Interviewer: What chemical problem does this site pose?

Designer: The target, an AA1-like domain-containing protein from Cryomyces minteri, exposes aromatic side chains on its strands, with charged residues nearby. A binder must cover the rings while accommodating the charges. All structures and binding effects here come from a prediction model, not from measurement.

Interviewer: The target sequence is MRLAALASSTLFTLATAAPVLEKRFVEETPWHLTKFFAFTAAPGPDGVSAISFHFCDTNAGIEVETECSRTLPPGSGRSPVDPDTYYPCKNATVRFQFKGCREELQGFFQARRVGPPGLDVVTAFGSANTTLQIVESDAGTKAWSKSIDVPITALIA

Our first template, a 64-residue minibinder, is REVELNFSDGDYTLSDLIDQIMDELDEIDDDDDDDITFTLTVGDKTFVTEDLAQLFAYFLNLQR

Predicted complex (target, then binder):
């Protein structure tokens, strides 16, 4: 009779019984960015700078997925974003700000997402330092990552 | 290395192009980035370049 193992299985229901998250007011799952790509073209008449990524918020009751991008006109020769400006995604309830990589330092990403329509409009803010693969060439600087997790750091009503 | 980017006739954006680039780069297993050739096909037109800035410029010029 080897019931000791069975007894130990019940301990495990010790699974920390983590509190059930309140769907409406708690957003604990980080946002997920995929296919993150930023290109700062070198100066020149044909140089187009661009940033593009997919944004996904899988928190219950929110569930927003959108594409975020910005393209500068040819000849700009500068970063696709002003580091102090929030830009709208295709779904404009999501806005992002990106401070590009500087030297060997990682970039810094922030976003805000206005809550779903209804009686209780909540804005969520998230931020993360980004570790990007950086490739420099005569054509410009490419910085990219397959995925980035962005923790939600503040909720403001 | 050769990255093939294909579009039929129609409306598409630079972010659509970047999505295909990222999909192709995602399949590359090591950091062999120093010698990538892009072959862009839009409908019947084909453009080959190793220069990302030229690729973007050509693609956007097709859009007008």
């Amino acid at each position: 009779m080897r019931l000791a193992a069975l007894a130990s299985s019940t301990l495990f229901t010790l699974a920390t019984a983590a509190p059930v998250l309140e769907k409406r007011f708690v957003e604990e799952t980080p946002w997920h960015l995929t296919k993150f790509f930023a290109f700062t073209a070198a100066p020149g008449p044909d140089g187009v700078s661009a940033i593009s990524f997919h944004f996904c918020d899988t928190n219950a009751g929110i569930e927003v997925e959108t594409e975020c991008s910005r393209t500068l006109p040819p000849g700009s020769g500068r970063s696709p974003v002003d580091p102090d400006t929030y830009y709208p995604c295709k779904n404009a309830t999501v806005r992002f700000q990106f401070k590009g990589c500087r030297e060997e330092l990682q970039g810094f990403f922030q976003a805000r997402r206005v809550g779903p329509p209804g009686l209780d409009v909540v804005t969520a803010f998230g931020s993360a330092n980004t570790t990007l693969q950086i490739v420099e060439s005569d054509a410009g600087t490419k910085a990219w990552s397959k995925s980035i997790d962005v923790p939600i750091t503040a909720l403001i009503a | 290395r050769e990255v093939e980017l294909n579009f039929s006739d129609g409306d598409y954006t630079l972010s659509d192009l970047i999505d295909q680039i990222m999909d192709e780069l995602d399949e590359i297993d090591d950091d062999d980035d120093d010698d990538i050739t892009f072959t862009l096909t839009v409908g019947d037109k084909t453009f080959v370049t190793e220069d990302l800035a030229q690729l973007f410029a050509y693609f956007l010029n097709l859009q007008r």

Round one is D26Y/F56W/A57N. Binder Asp26 forms a salt bridge with target Lys146, Phe56 rests on target Phe37, Phe39 and Val48, and Ala57 meets target Asp46. Does this reduce predicted binding?

Designer: Yes, greatly. No reliable pose emerges. Losing the charge pair or crowding the aromatic patch could be responsible.

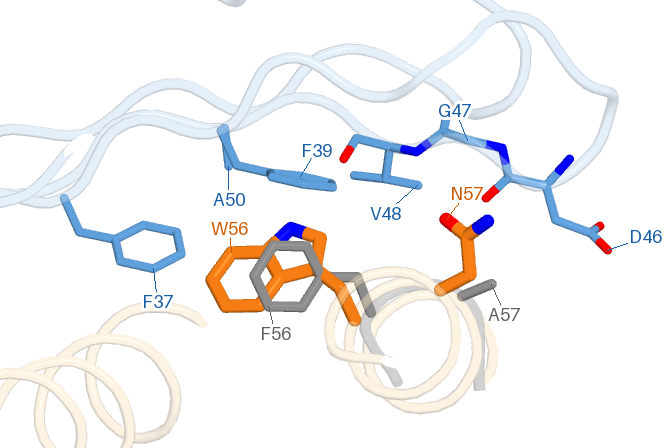
F56W/A57N, overlaid on the earlier pose near target Phe37, Phe39 and Asp46, with old side chains gray, new ones orange and target residues blue. The close-ups each come from a single predicted structure, whose polar contacts are dashed; the discussion ignores those that don't recur across predictions.

Interviewer: Next is S15V/A53G. On the binder, Ser15 grazes target Ser52, Glu67 and Ser69, and Ala53 contacts target Phe39. Is it correct that this outperforms the template in prediction?

Designer: Correct, and it becomes the template. Val15 packs against target Glu67, and Gly53 makes a backbone hydrogen bond with target Val48. Removing the methyl may let the backbones approach, though either substitution could contribute.

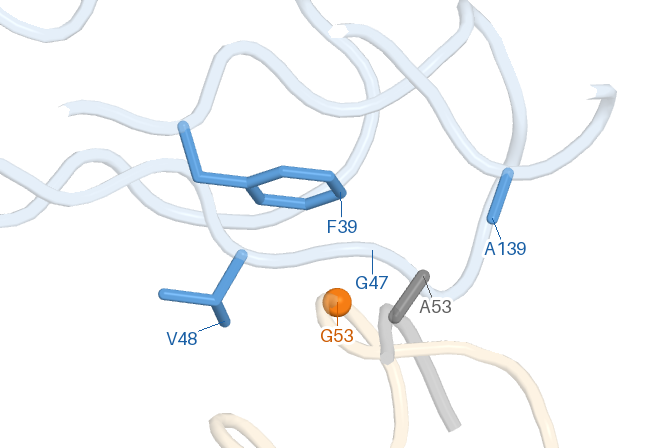
A53G beside target Phe39, Gly47 and Val48.

Interviewer: Consider I21L/F56L. Binder Ile21 has no steady contact, while Phe56 covers target Phe37, Phe39, Val48 and now Ala50. Does the modelled hold change?

Designer: Yes, it weakens. Leu21 reaches target Phe37, but Leu56 loses that ring and Ala50. Leucine probably covers this patch too sparsely.

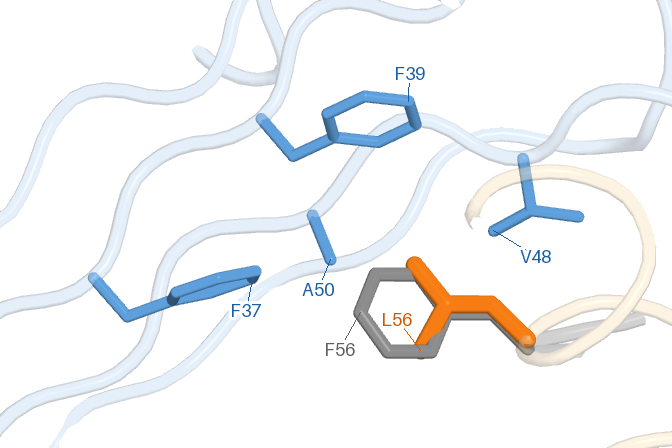
F56L against target Phe37, Phe39, Val48 and Ala50.

Interviewer: In L14Y/Q54Y, binder Leu14 starts out brushing target Ala50 and Thr71, and Gln54 lies against target Asp46. Is predicted binding better, or not?

Designer: Not. It's far worse, without a dependable pose. One of the tyrosines may fit poorly, but no contacts tell us which.

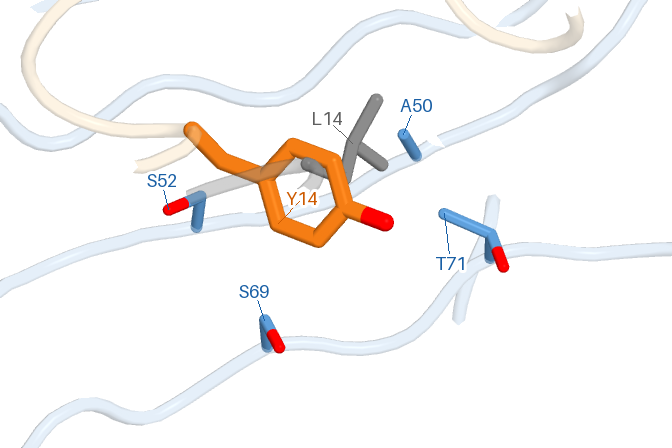
L14Y near target Ala50 and Thr71.

Interviewer: V15Y/I18V changes binder Val15, on target Glu67, and Ile18, on target Phe37 and Ser52. Is the predicted effect enhancing, neutral or detrimental?

Designer: Detrimental. Val18 keeps both partners, and Tyr15 hydrogen-bonds to the target backbone from Glu67 to Ser69. However, binder Asp19 loses its hydrogen bond to target His54, so the bulky ring may gain contacts at a neighbor's expense.

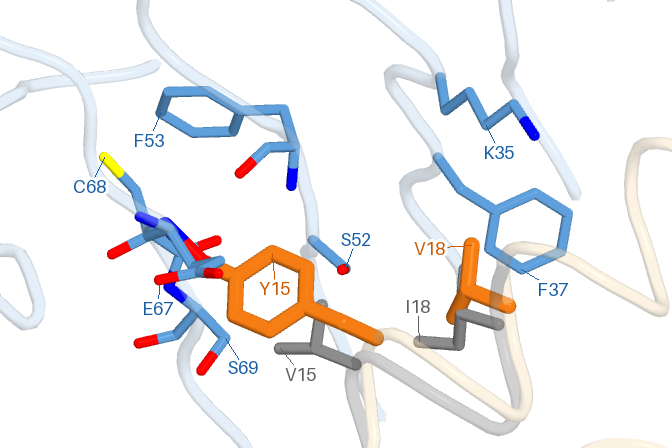
V15Y/I18V with target Phe37, Ser52, Glu67 and Ser69.

Interviewer: Then comes M22V/L52I/Q54K. Binder Met22 touches target Lys35, Phe36, Phe37 and Trp144, Leu52 touches target Phe39, and Gln54 target Asp46. Does computed binding fall?

Designer: No, it rises, so this is the new template. Val22 gives up only Phe36, Ile52 adds target Phe37, and Lys54 stays by Asp46. Binder Leu25 and Asp26 gain target Trp144. Compact branched side chains may seat the helices better, though the credit can't be divided.

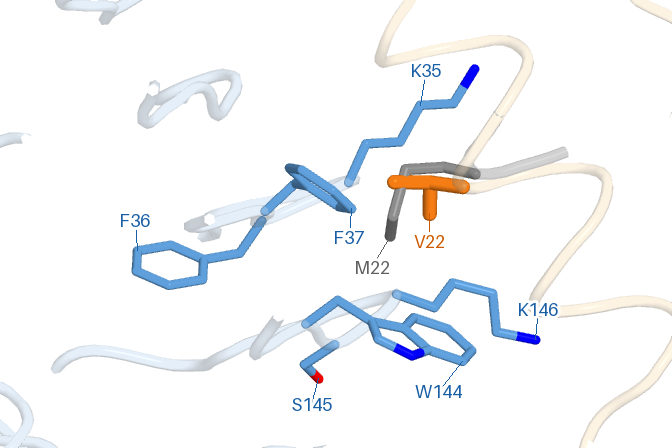
M22V among target Lys35, Phe37 and Trp144.

Interviewer: Take V15L/D31F/G53A. Binder Val15 meets target Glu67, Asp31 has no regular partner, and Gly53 bonds to target Val48. Is it right that this is predicted to beat the template?

Designer: No, it falls far short, with no trustworthy pose. The restored methyl might obstruct the backbone bond, but two other side chains also grow.

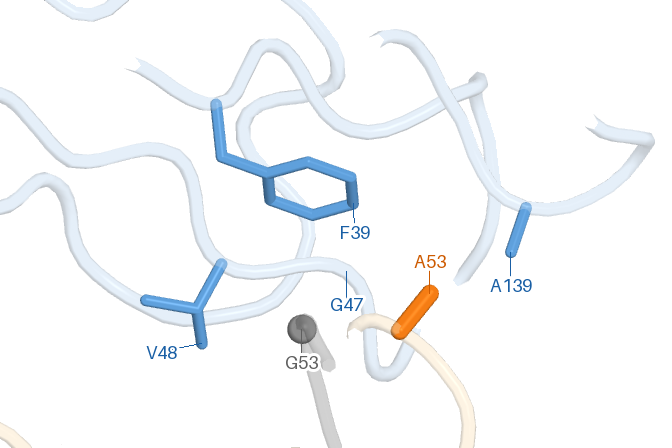
G53A near target Phe39, Gly47 and Val48.

Interviewer: What about D33L/N61K? Binder loop residue Asp33 touches target Val135 and pairs with Lys142, while Asn61 makes no lasting contact. Does the predicted hold differ?

Designer: Not really, so the template stays. Leu33 packs on target Val135 and Trp144, perhaps offsetting the lost salt bridge. Lys61 finds no steady partner.

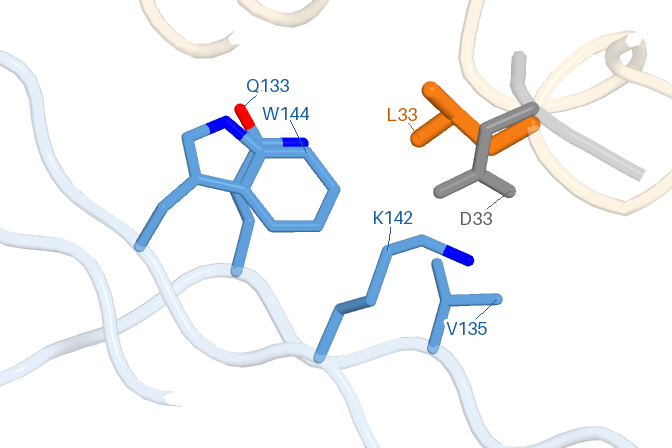
D33L with target Val135, Lys142 and Trp144.

Interviewer: Round nine is L14F/D23Q/I52L. Binder Leu14 sits on target Thr71, Asp23 pairs with target Lys35, and Ile52 contacts target Phe37 and Phe39. Is modelled binding better?

Designer: Not better; about unchanged, and we keep the template. Phe14 adds target Ala50, Leu52 adds target Lys142, and Gln23 only skims Lys35. Extra packing may balance the salt bridges lost at binder positions 23 and 33.

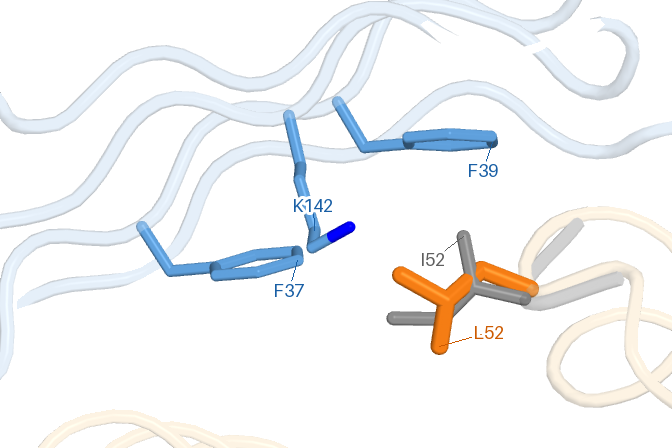
I52L beside target Phe37, Phe39 and Lys142.

Interviewer: Now I18R/L25A/D26N. Binder Ile18 lies on target Phe37 and Ser52, Leu25 on target Phe37, Lys142 and Trp144, and Asp26 on target Trp144 and Lys146. How would you classify the predicted effect?

Designer: Strongly detrimental, leaving no convincing pose. Plausible costs include burying arginine's charge, shrinking a hydrophobic contact and neutralizing Lys146's partner.

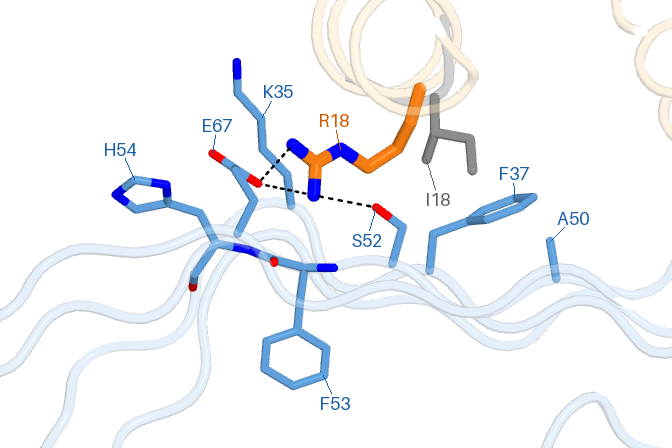
I18R near target Phe37, Ser52 and His54.

Interviewer: L14M/L25G/G53A replaces binder Leu14 on target Thr71, Leu25 on the Phe37 and Trp144 rings, and Gly53, bonded to target Val48. Does expected binding drop?

Designer: Yes, sharply. Met14 keeps Thr71, but Gly25 loses its contacts, and Ala53 meets target Phe39 and Gly47 instead of bonding to Val48. Glycine in mid-helix may also destabilize the binder.

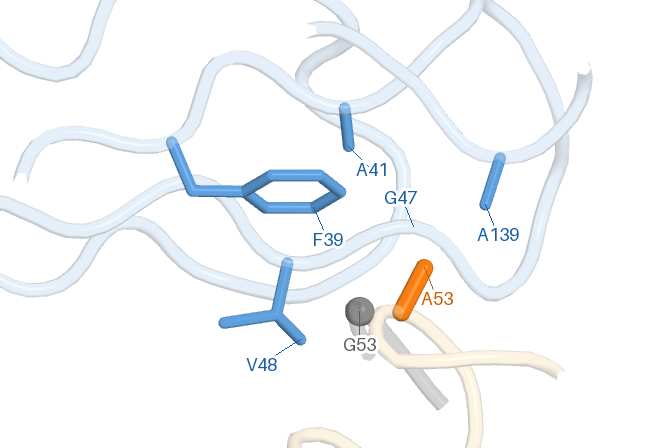
G53A against target Phe39, Gly47 and Val48.

Interviewer: With L14F/D26E, we change binder Leu14 at target Thr71, and Asp26 at target Trp144 and Lys146. Does it outperform the template in the model?

Designer: No, it's on par and isn't kept. Glu26 touches both partners without the salt bridge, while Phe14 adds target Ala50, possibly compensating.

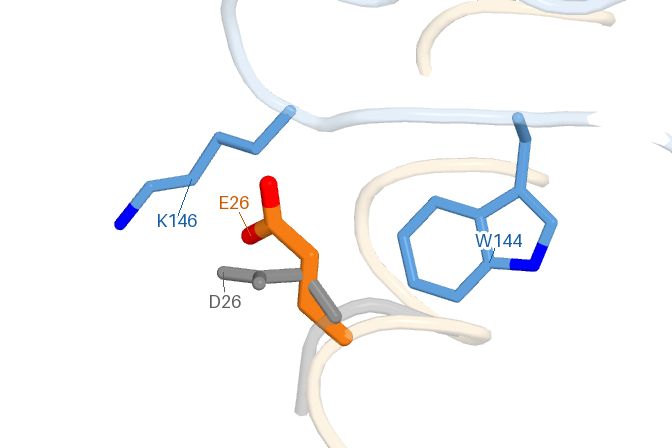
D26E beside target Trp144 and Lys146.

Interviewer: Suppose we swap in V22D/D33M. Binder Val22 nestles among target Lys35, Phe37 and Trp144, and Asp33 contacts target Val135 and Lys142. Does the computed hold change?

Designer: Yes, it's far weaker, and no pose is credible. Since position 33 accepted leucine, I suspect the carboxylate placed against aromatic rings at 22.

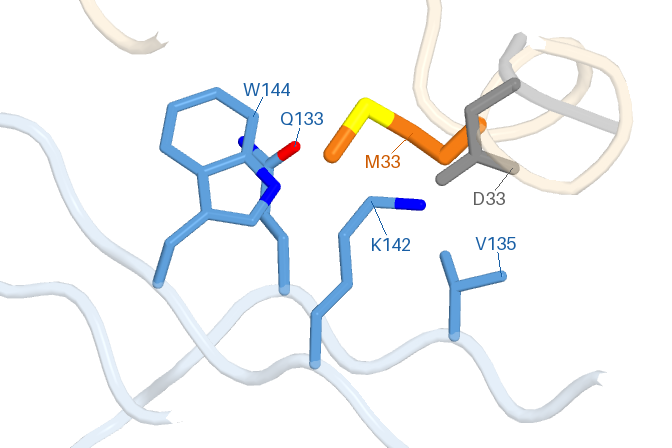
D33M, overlaid on the earlier pose near target Val135, Lys142 and Trp144.

Interviewer: Next, L14F/D26E/D31E. Binder Leu14 touches target Thr71, Asp26 pairs with target Lys146, and Asp31 is unengaged. Is predicted binding better, or not?

Designer: Much the same, so the template stands. Phe14 and Glu26 behave as before, and Glu31 has no steady contact, which probably explains why it matters little.

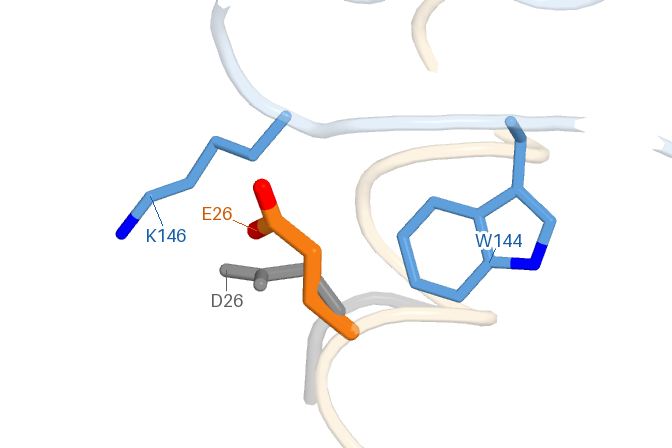
D26E with target Trp144 and Lys146.

Interviewer: In I18V/D34K, binder Ile18 starts on target Phe37 and Ser52, and Asp34 has no consistent partner. Enhancing, neutral or detrimental in prediction?

Designer: Enhancing, and it becomes the template. Val18 retains both contacts, Lys34 reaches target Val135, and binder Val15 and Leu60 gain target His54 and Thr71, respectively. Lysine may ease repulsion within the acidic loop. Neither substitution is isolated, but this suggests Tyr15 was round five's problem.

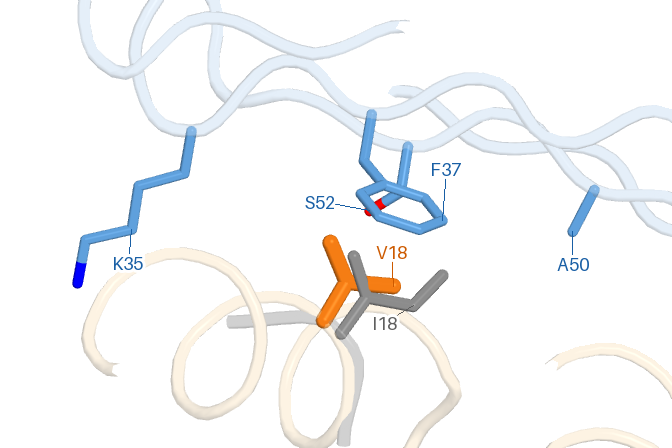
I18V against target Phe37 and Ser52.

Interviewer: Then L25A/I36V/F56L. Binder Leu25 spans target Phe37, Lys142 and Trp144, Ile36 grazes Lys142, and Phe56 covers target Phe37, Phe39, Val48 and Ala50. Does this reduce modelled binding?

Designer: Yes. Ala25 keeps only Trp144, Leu56 only Val48, and Val36 nothing steady. Stripping cover from the target's phenylalanines is the likely cost.

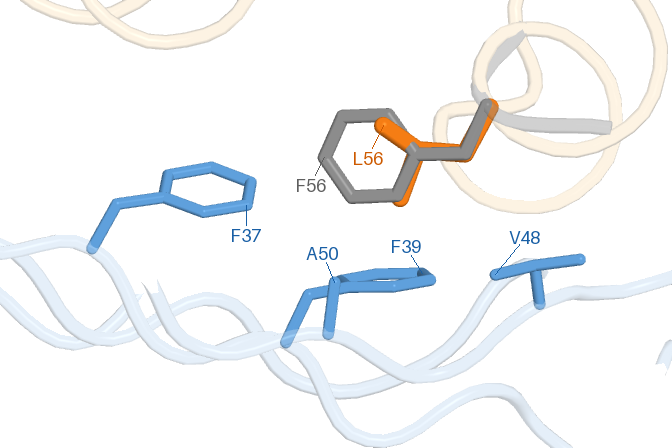
F56L near target Phe37, Phe39 and Val48.

Interviewer: D26E/D51N alters binder Asp26, on target Trp144 and Lys146, and Asp51, on target Ala139. Is it predicted to surpass the template?

Designer: No, it underperforms. Both keep their packing, but Glu26 again lacks the salt bridge, and binder Leu14 leaves target Thr71. Binder Lys54 gains a bridge to target Asp46, so the contacts don't fully explain the decline.

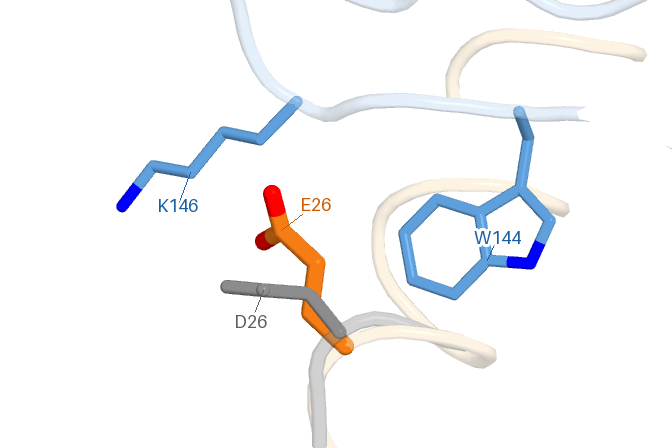
D26E next to target Trp144 and Lys146.

Interviewer: Consider I21L/D33L/D35N. Binder Ile21 now touches target Phe37, Asp33 holds target Lys142 by salt bridge and backbone hydrogen bond, and binder Asp35 has no steady contact. Does the expected hold differ?

Designer: Not really, and the template stays. Leu21 keeps Phe37, and Asn35 remains unengaged. Leu33 preserves the backbone bond and adds target Trp144, again apparently exchanging charge pairing for packing.

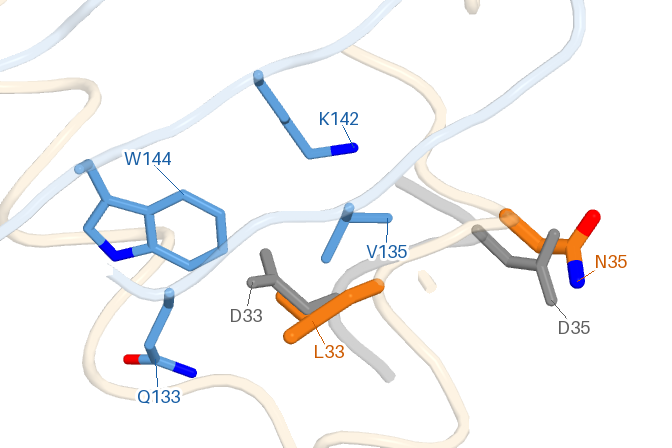
D33L/D35N near target Val135, Lys142 and Trp144.

Interviewer: Which design comes out best?

Designer: The round fifteen template, carrying S15V/I18V/M22V/D34K/L52I/A53G/Q54K. Its predicted binding is far better than the start's, with a confidently modelled interface.

Its sequence is REVELNFSDGDYTLVDLVDQIVDELDEIDDDDDKDITFTLTVGDKTFVTEDIGKLFAYFLNLQR

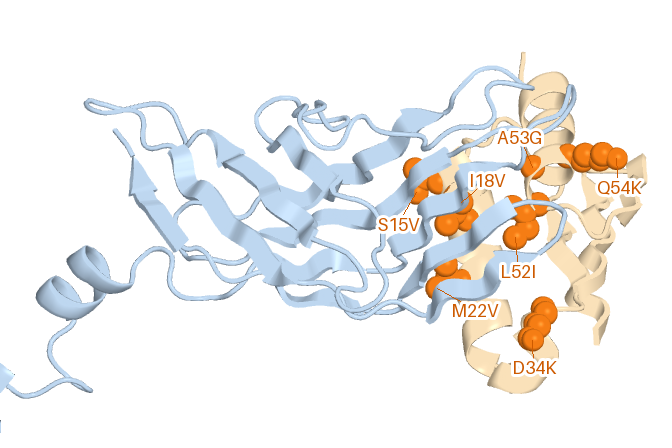
The final complex, with the target pale blue, the binder pale orange and side chains differing from the start as orange spheres.

Interviewer: What does this target want from a binder?

Designer: The predictions favor hydrophobic cover over target Phe37, Phe39 and Trp144: compact valines at binder positions 18 and 22, leucine at 25, isoleucine or leucine at 21 and 52, and phenylalanine at 56. They favor valine at 15 and glycine at 53, whose backbone bonds to target Val48.

Around that core, binder Asp19 bonds to target His54, and Asp23 and Asp26 pair with target Lys35 and Lys146, though individual salt bridges sometimes appear expendable. Position 33 accepts aspartate or leucine, and 14 leucine or phenylalanine.

Because substitutions come in groups, the cautions are inferences: avoid charge at 18 or 22, shrinking 25, replacing Phe56, and enlarging 15 or 53.